The target was a rhodanese domain-containing protein from Pancrustacea.

Target sequence: MGDETTPEIEYEALAAGVKDGSLIVIDVRNPEEIASQGRIPGSINIPLPEVPDVFKNLSDEEFASRFGFNKKSSKPLVFSCRSGRRAEAAIDNLLPFGLPNNYLLYRGSWSDWVEKGGEVEQA

Starting nanobody, numbered sequentially along the chain: EVQLVESGGGLVQPGGSLRLSCVGSGRTSDMFFMGWYRQAPGQEPEFLARIFRNGFIEYADSVKGRFTISRDLAKSTVYLQMDYLKPEDTAVYYCNAFVISSAKEAWGQGTQVTVSS

Every structure and binding effect described here was predicted by computation, and none was measured.

The first step changed the binder's isoleucine 100 to tryptophan. In CDR3, the isoleucine had rested against the target's Ile9 and Leu104. The replacement was expected to hurt binding, so the starting design remained the incumbent, the best design so far. The tryptophan kept Leu104, reached Pro7 and formed a hydrogen bond to the backbone of Glu8, but it left Ile9. Although other contacts appeared nearby, the binder's Ala103 lost its backbone hydrogen bond to the target's Ser22, suggesting that the bulky ring had displaced CDR3.

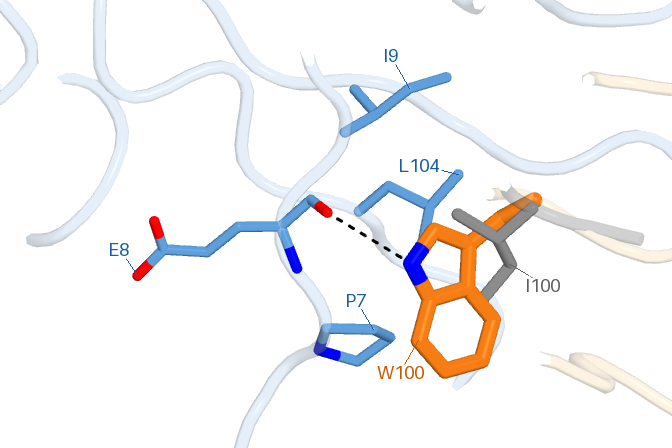
Isoleucine 100 to tryptophan, with the old side chain in gray, the new one in orange and the target's Pro7, Glu8, Ile9 and Leu104 in blue. Dashes in these pictures mark polar contacts in a single prediction; the text counts only contacts that most of the models share.

Next came asparagine 54 to phenylalanine, in CDR2, where the asparagine had been hydrogen-bonded to the backbone of the target's Asn101. This was expected to hurt, and it was not kept. The ring lay against the target's Asp3, Glu4 and Asn101, while the binder's Leu73 came to touch the target's Gly2. Phenylalanine's side chain cannot replace the amide's hydrogen bond, and such polar neighbors probably offered it little in return.

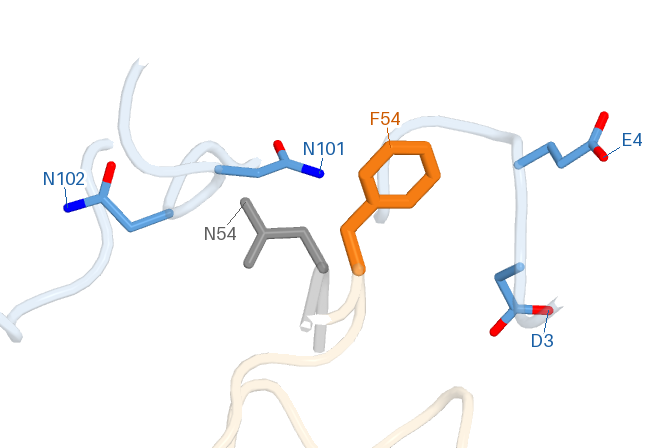
Asparagine 54 to phenylalanine, beside the target's Asp3, Glu4, Asn101 and Asn102.

The third step took alanine 103 to leucine. This CDR3 alanine had touched Ala13 in a target helix, with its backbone hydrogen-bonded to the target's Ser22. Leucine was expected to hurt badly, and the incumbent stood. The variant could not be placed reliably on the target, so there were no new contacts to read. A plausible explanation was that the space beside the helix fitted a methyl group and little more.

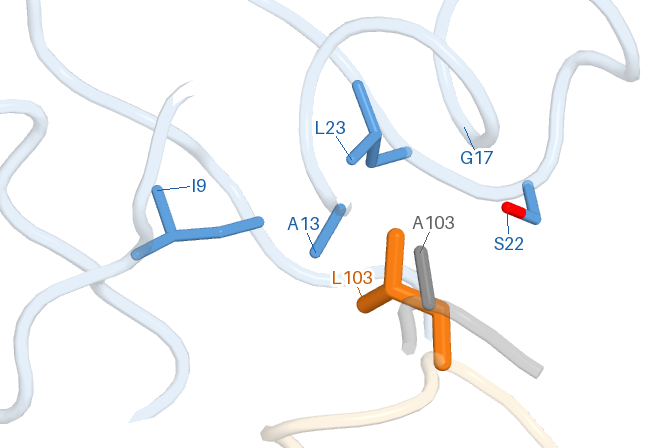
Alanine 103 to leucine, among the target's Ile9, Ala13, Gly17, Ser22 and Leu23.

In CDR1, the following step changed phenylalanine 32 to tyrosine. The original ring had sat against the target's Pro76, Asn102 and Leu104. This replacement was expected to help, and the variant became the incumbent. Tyrosine preserved that packing, extended it to Lys75 and made a hydrogen bond to the backbone of Asn102, a target residue that the binder's Asn54 now touched too. The likely advantage was that the added hydroxyl found a polar partner while the ring stayed in place.

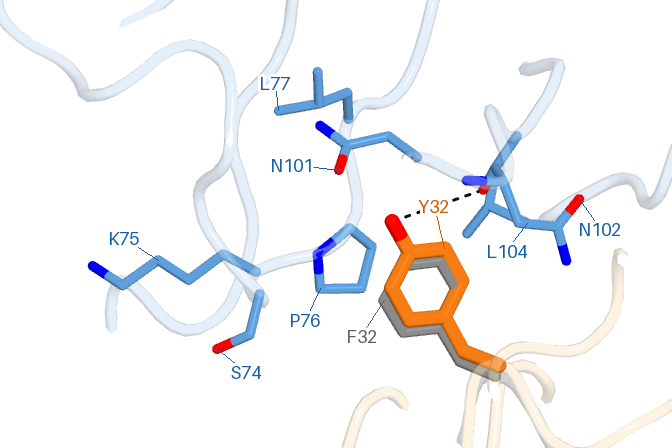
Phenylalanine 32 to tyrosine, with the target's Lys75, Pro76, Asn102 and Leu104.

The fifth step was phenylalanine 98 to isoleucine, at a CDR3 position that had leaned on the target's Ser22 and Pro76. It was expected to hurt severely and was discarded. No dependable model of the complex emerged. Aromatic rings often pack well against proline, and a shorter, branched side chain may have been unable to supply that flat surface.

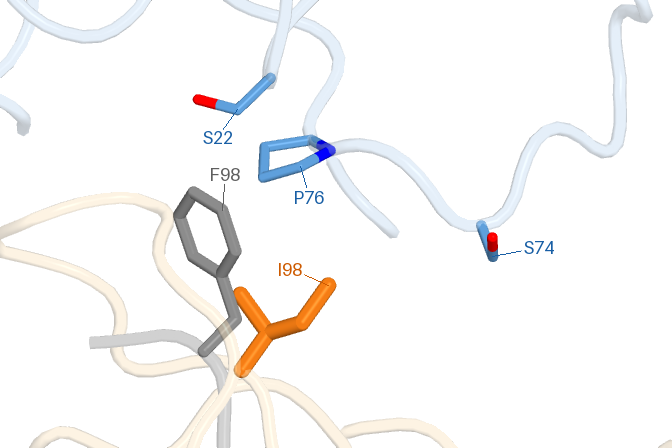
Phenylalanine 98 to isoleucine, near the target's Ser22, Ser74 and Pro76.

Then came arginine 53 to tryptophan, in CDR2. In the incumbent, the arginine had touched the target's Pro7 and formed a hydrogen bond to the backbone of Thr5. The replacement was expected to help, so it was carried forward alongside Tyr32. Tryptophan packed against Thr6, Pro7 and Asn102 and was hydrogen-bonded to the Asn102 backbone, while the binder's Ile100 also reached the target's Pro7. The broad indole, with its NH donor, seemed well suited to spanning the target's N-terminal stretch and the loop carrying Asn102.

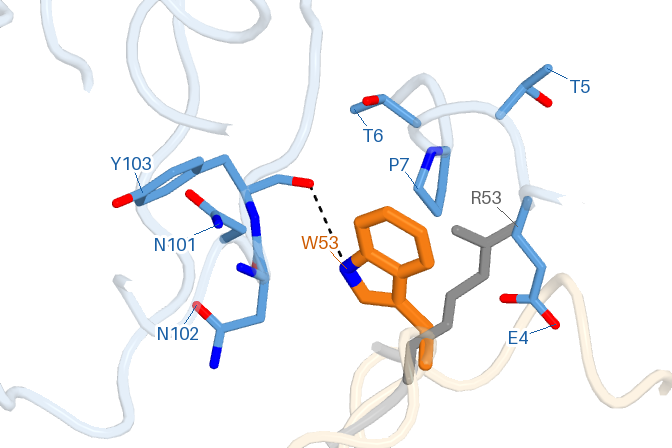
Arginine 53 to tryptophan, with the target's Thr5, Thr6, Pro7, Asn102 and Tyr103.

The seventh step changed phenylalanine 98 to leucine, again where the ring had met the target's Ser22 and Pro76. Leucine was expected to hurt a great deal, and the incumbent kept its phenylalanine. As with isoleucine, the binder's position on the target was left uncertain. Moving the branch point had made no apparent difference, which suggested that hydrophobicity alone was insufficient here.

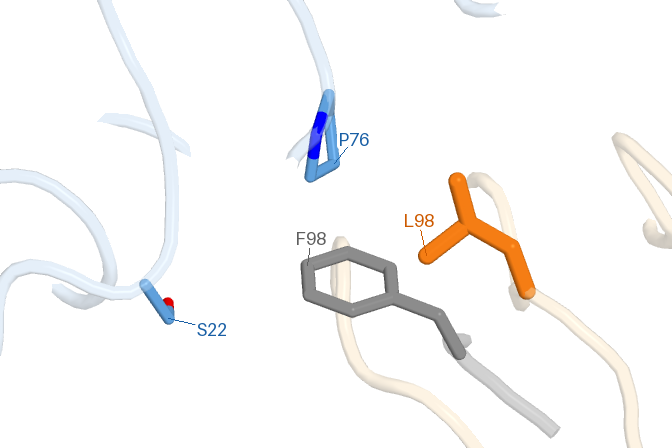
Phenylalanine 98 to leucine, beside the target's Ser22 and Pro76.

Alanine 103 to lysine followed, at the CDR3 residue that touched the target's Ala13 and bonded through its backbone to Ser22. This replacement was expected to hurt heavily and was dropped. It yielded no trustworthy binding arrangement. Lysine is more flexible than leucine, but it is also long and charged, and it probably could not fit where CDR3 lay close to the helix.

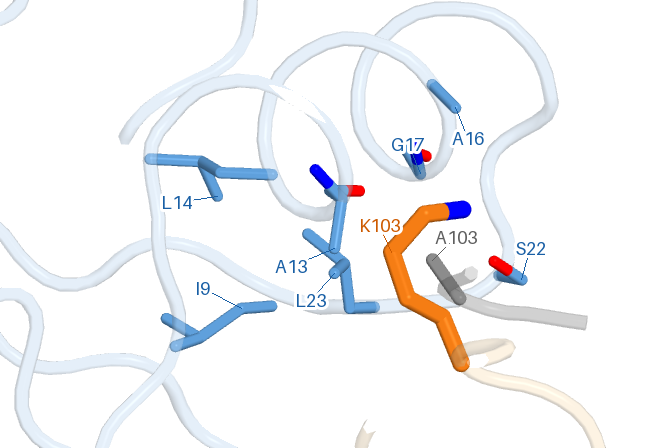
Alanine 103 to lysine, among the target's Ile9, Ala13, Ala16, Gly17, Ser22 and Leu23.

The ninth step tried asparagine 54 to phenylalanine again, now with Tyr32 and Trp53 present. By this point the asparagine was hydrogen-bonded to the backbones of the target's Pro100 and Asn101 and rested against Asn102. The replacement was expected to hurt greatly, and Asn54 stayed. This time the complex could not be modelled with confidence. The asparagine had become more closely engaged with the target loop, so there was presumably more to lose by removing it.

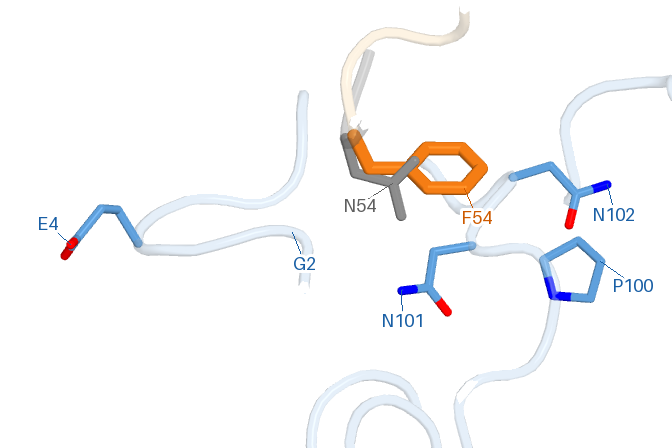
Asparagine 54 to phenylalanine, near the target's Glu4, Pro100, Asn101 and Asn102.

The next replacement was arginine 50 to tyrosine, at a CDR2 position that had only grazed the target's Ser74. It was expected to hurt, leaving the incumbent unchanged. Tyrosine settled against Ser74 and found no other partner. The contacts did not explain the setback.

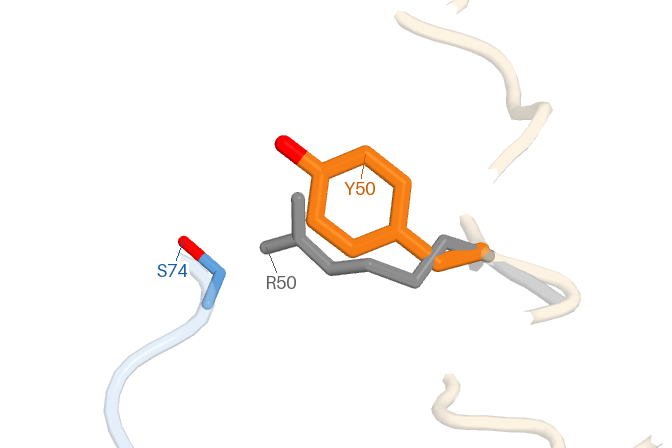
Arginine 50 to tyrosine, beside the target's Ser74.

Also in CDR2, the eleventh step took phenylalanine 52 to tyrosine. The phenylalanine had lain against the target's Asn102. Here the change was expected to help, and the new incumbent carried Tyr32, Tyr52 and Trp53. The tyrosine touched the same asparagine without making a new hydrogen bond to the target, so the contacts left the gain unexplained. A hydroxyl may simply have suited these polar surroundings better than a bare ring edge.

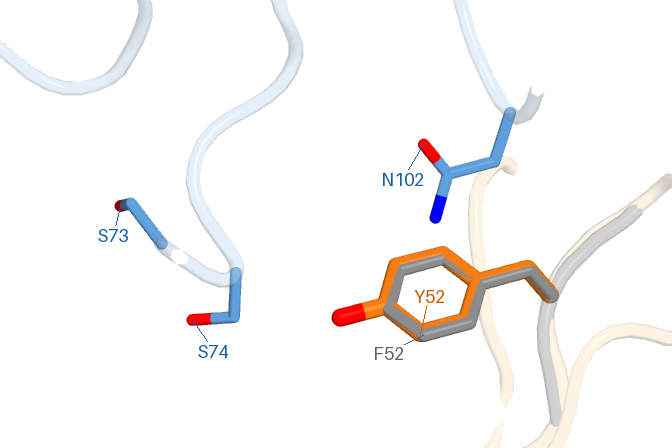
Phenylalanine 52 to tyrosine, with the target's Ser73, Ser74 and Asn102.

The twelfth step changed tryptophan 53 to asparagine. In the incumbent, this tryptophan covered the target's Thr5, Thr6, Pro7 and Asn102, with hydrogen bonds to the backbones of Asn102 and Tyr103. The replacement was expected to hurt sharply and was set aside. Asparagine merely brushed the target's Asp3, and the binder's neighboring Asn54 lost its hydrogen bond to the target's Pro100. The small amide was probably too short to span the site or to steady the rest of CDR2.

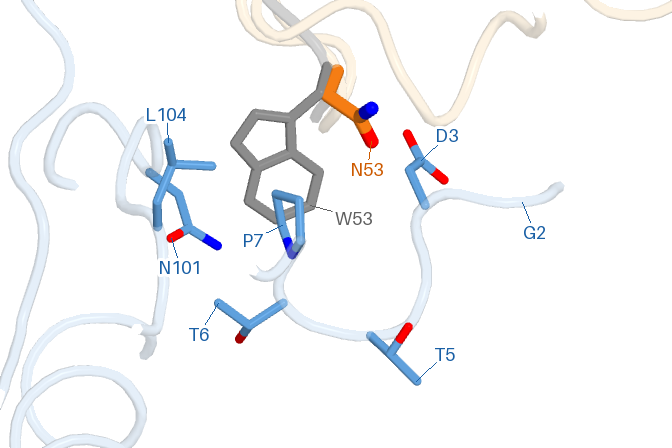
Tryptophan 53 to asparagine, near the target's Asp3, Thr5, Thr6, Pro7 and Asn101.

Alanine 103 to arginine came next, where the alanine still touched the target's Ala13 and held its backbone hydrogen bond to Ser22. Arginine was expected to hurt badly, and the incumbent was retained. No credible docked structure resulted. Leucine, lysine and arginine differ in charge and shape, but all are much larger than alanine, which made crowding the simplest common explanation.

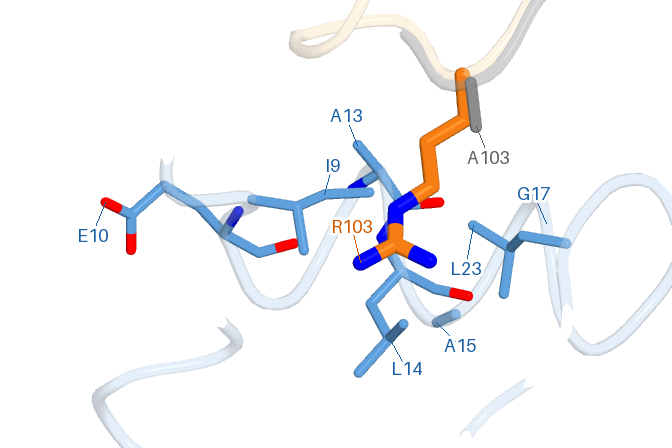
Alanine 103 to arginine, laid onto the earlier design's pose, with the target's Ile9, Ala13, Leu14, Gly17 and Leu23.

The fourteenth step took phenylalanine 98 to tryptophan. In this incumbent, the phenylalanine's contact was with the target's Pro76. The replacement was expected neither to help nor to hurt appreciably, so phenylalanine stayed. Tryptophan maintained the Pro76 contact and also reached Ser22 and Leu23. Together with the isoleucine and leucine results, this suggested that an aromatic face mattered here, while extra surface added little.

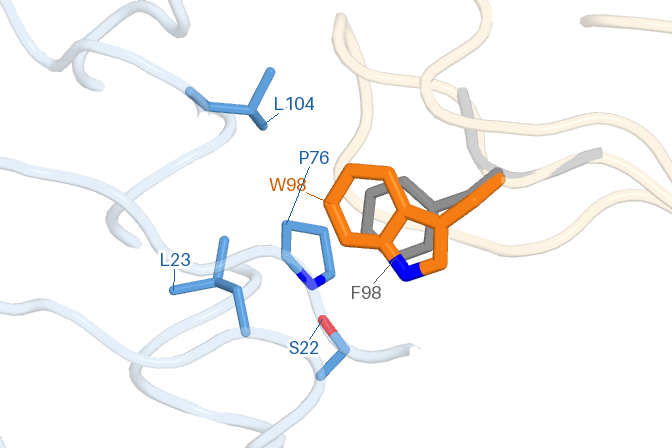
Phenylalanine 98 to tryptophan, with the target's Ser22, Leu23, Pro76 and Leu104.

Then came tryptophan 53 to phenylalanine, exchanging the indole that lay along the target's Thr5 to Pro7, touched Asn102 and bonded to the backbone at Asn102 and Tyr103. This was expected to hurt severely and was not adopted. Phenylalanine held on to Pro7 alone, and the binder's Ile100 lost its own contact with that proline. An aromatic ring was apparently not enough at this position, probably because phenylalanine lacks both the breadth of the indole and its NH.

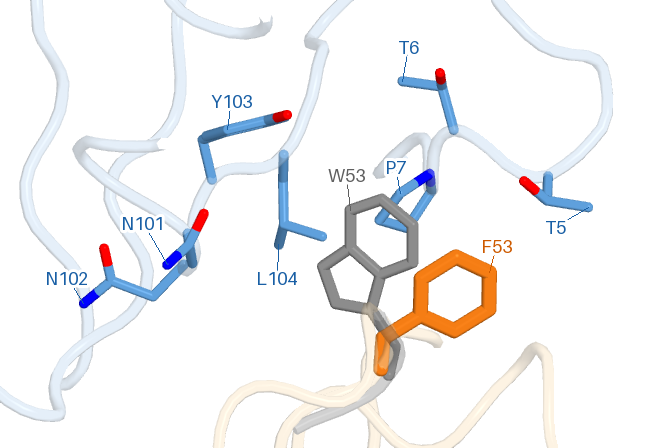
Tryptophan 53 to phenylalanine, with the target's Thr5, Thr6, Pro7, Asn102 and Tyr103.

The sixteenth step changed tryptophan 53 to glutamine, starting from the same packing on the target's Thr5, Thr6, Pro7 and Asn102 and the same bonds to its backbone. Glutamine was expected to hurt greatly, and the incumbent stood. It touched only Pro7. The binder's Asn54 gained packing against the target's Asn101 but lost its Pro100 hydrogen bond and its Asn102 contact, and the binder's Arg50 slipped off the target's Ser74. A flexible donor seemed unable to stand in for one held on a large, rigid ring.

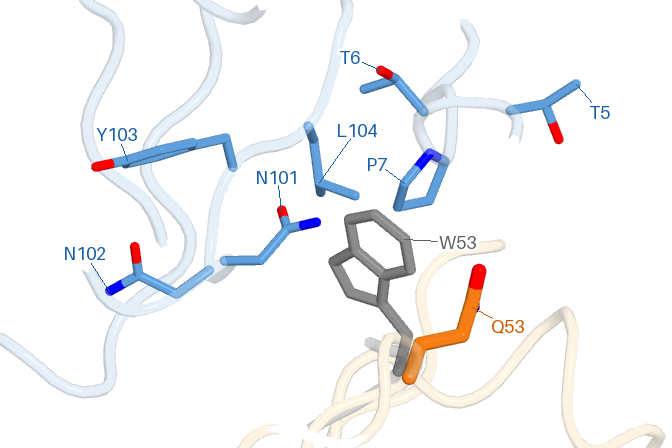
Tryptophan 53 to glutamine, with the target's Thr5, Thr6, Pro7, Asn101, Asn102 and Tyr103.

The best design overall was the incumbent from the eleventh step, combining phenylalanine 32 to tyrosine, phenylalanine 52 to tyrosine and arginine 53 to tryptophan. Together these were expected to help binding greatly relative to the starting nanobody, and the interface was modelled with confidence.

Final sequence: EVQLVESGGGLVQPGGSLRLSCVGSGRTSDMYFMGWYRQAPGQEPEFLARIYWNGFIEYADSVKGRFTISRDLAKSTVYLQMDYLKPEDTAVYYCNAFVISSAKEAWGQGTQVTVSS

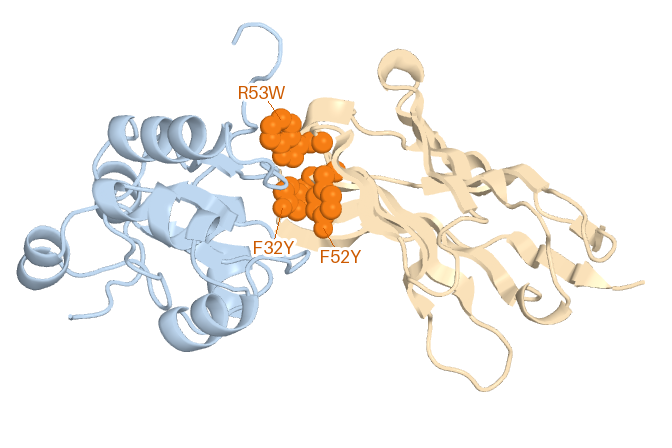
The whole final complex, with the target in pale blue, the binder in pale orange and the side chains that differ from the start as orange spheres.

The predictions favored a binder that gripped the target's loop from Pro100 to Tyr103 through both packing and hydrogen bonds to its backbone. That meant tyrosine at binder position 32, against Pro76, Asn102 and Leu104; tryptophan at 53, bridging from Thr5, Thr6 and Pro7 to that loop; and a small polar asparagine at 54, bonded to Pro100 and Asn101. Tyrosine was preferred to phenylalanine at 52, and arginine to tyrosine at 50, for less evident reasons.

In CDR3, the predictions favored an aromatic ring at binder position 98 against the target's Pro76, a compact isoleucine at 100 against Pro7, Ile9 and Leu104, and alanine at 103, close to Ala13 and bonded through its backbone to Ser22. They argued against added bulk at 100 and especially 103, aliphatic side chains at 98, phenylalanine at 54, and anything smaller than tryptophan at 53.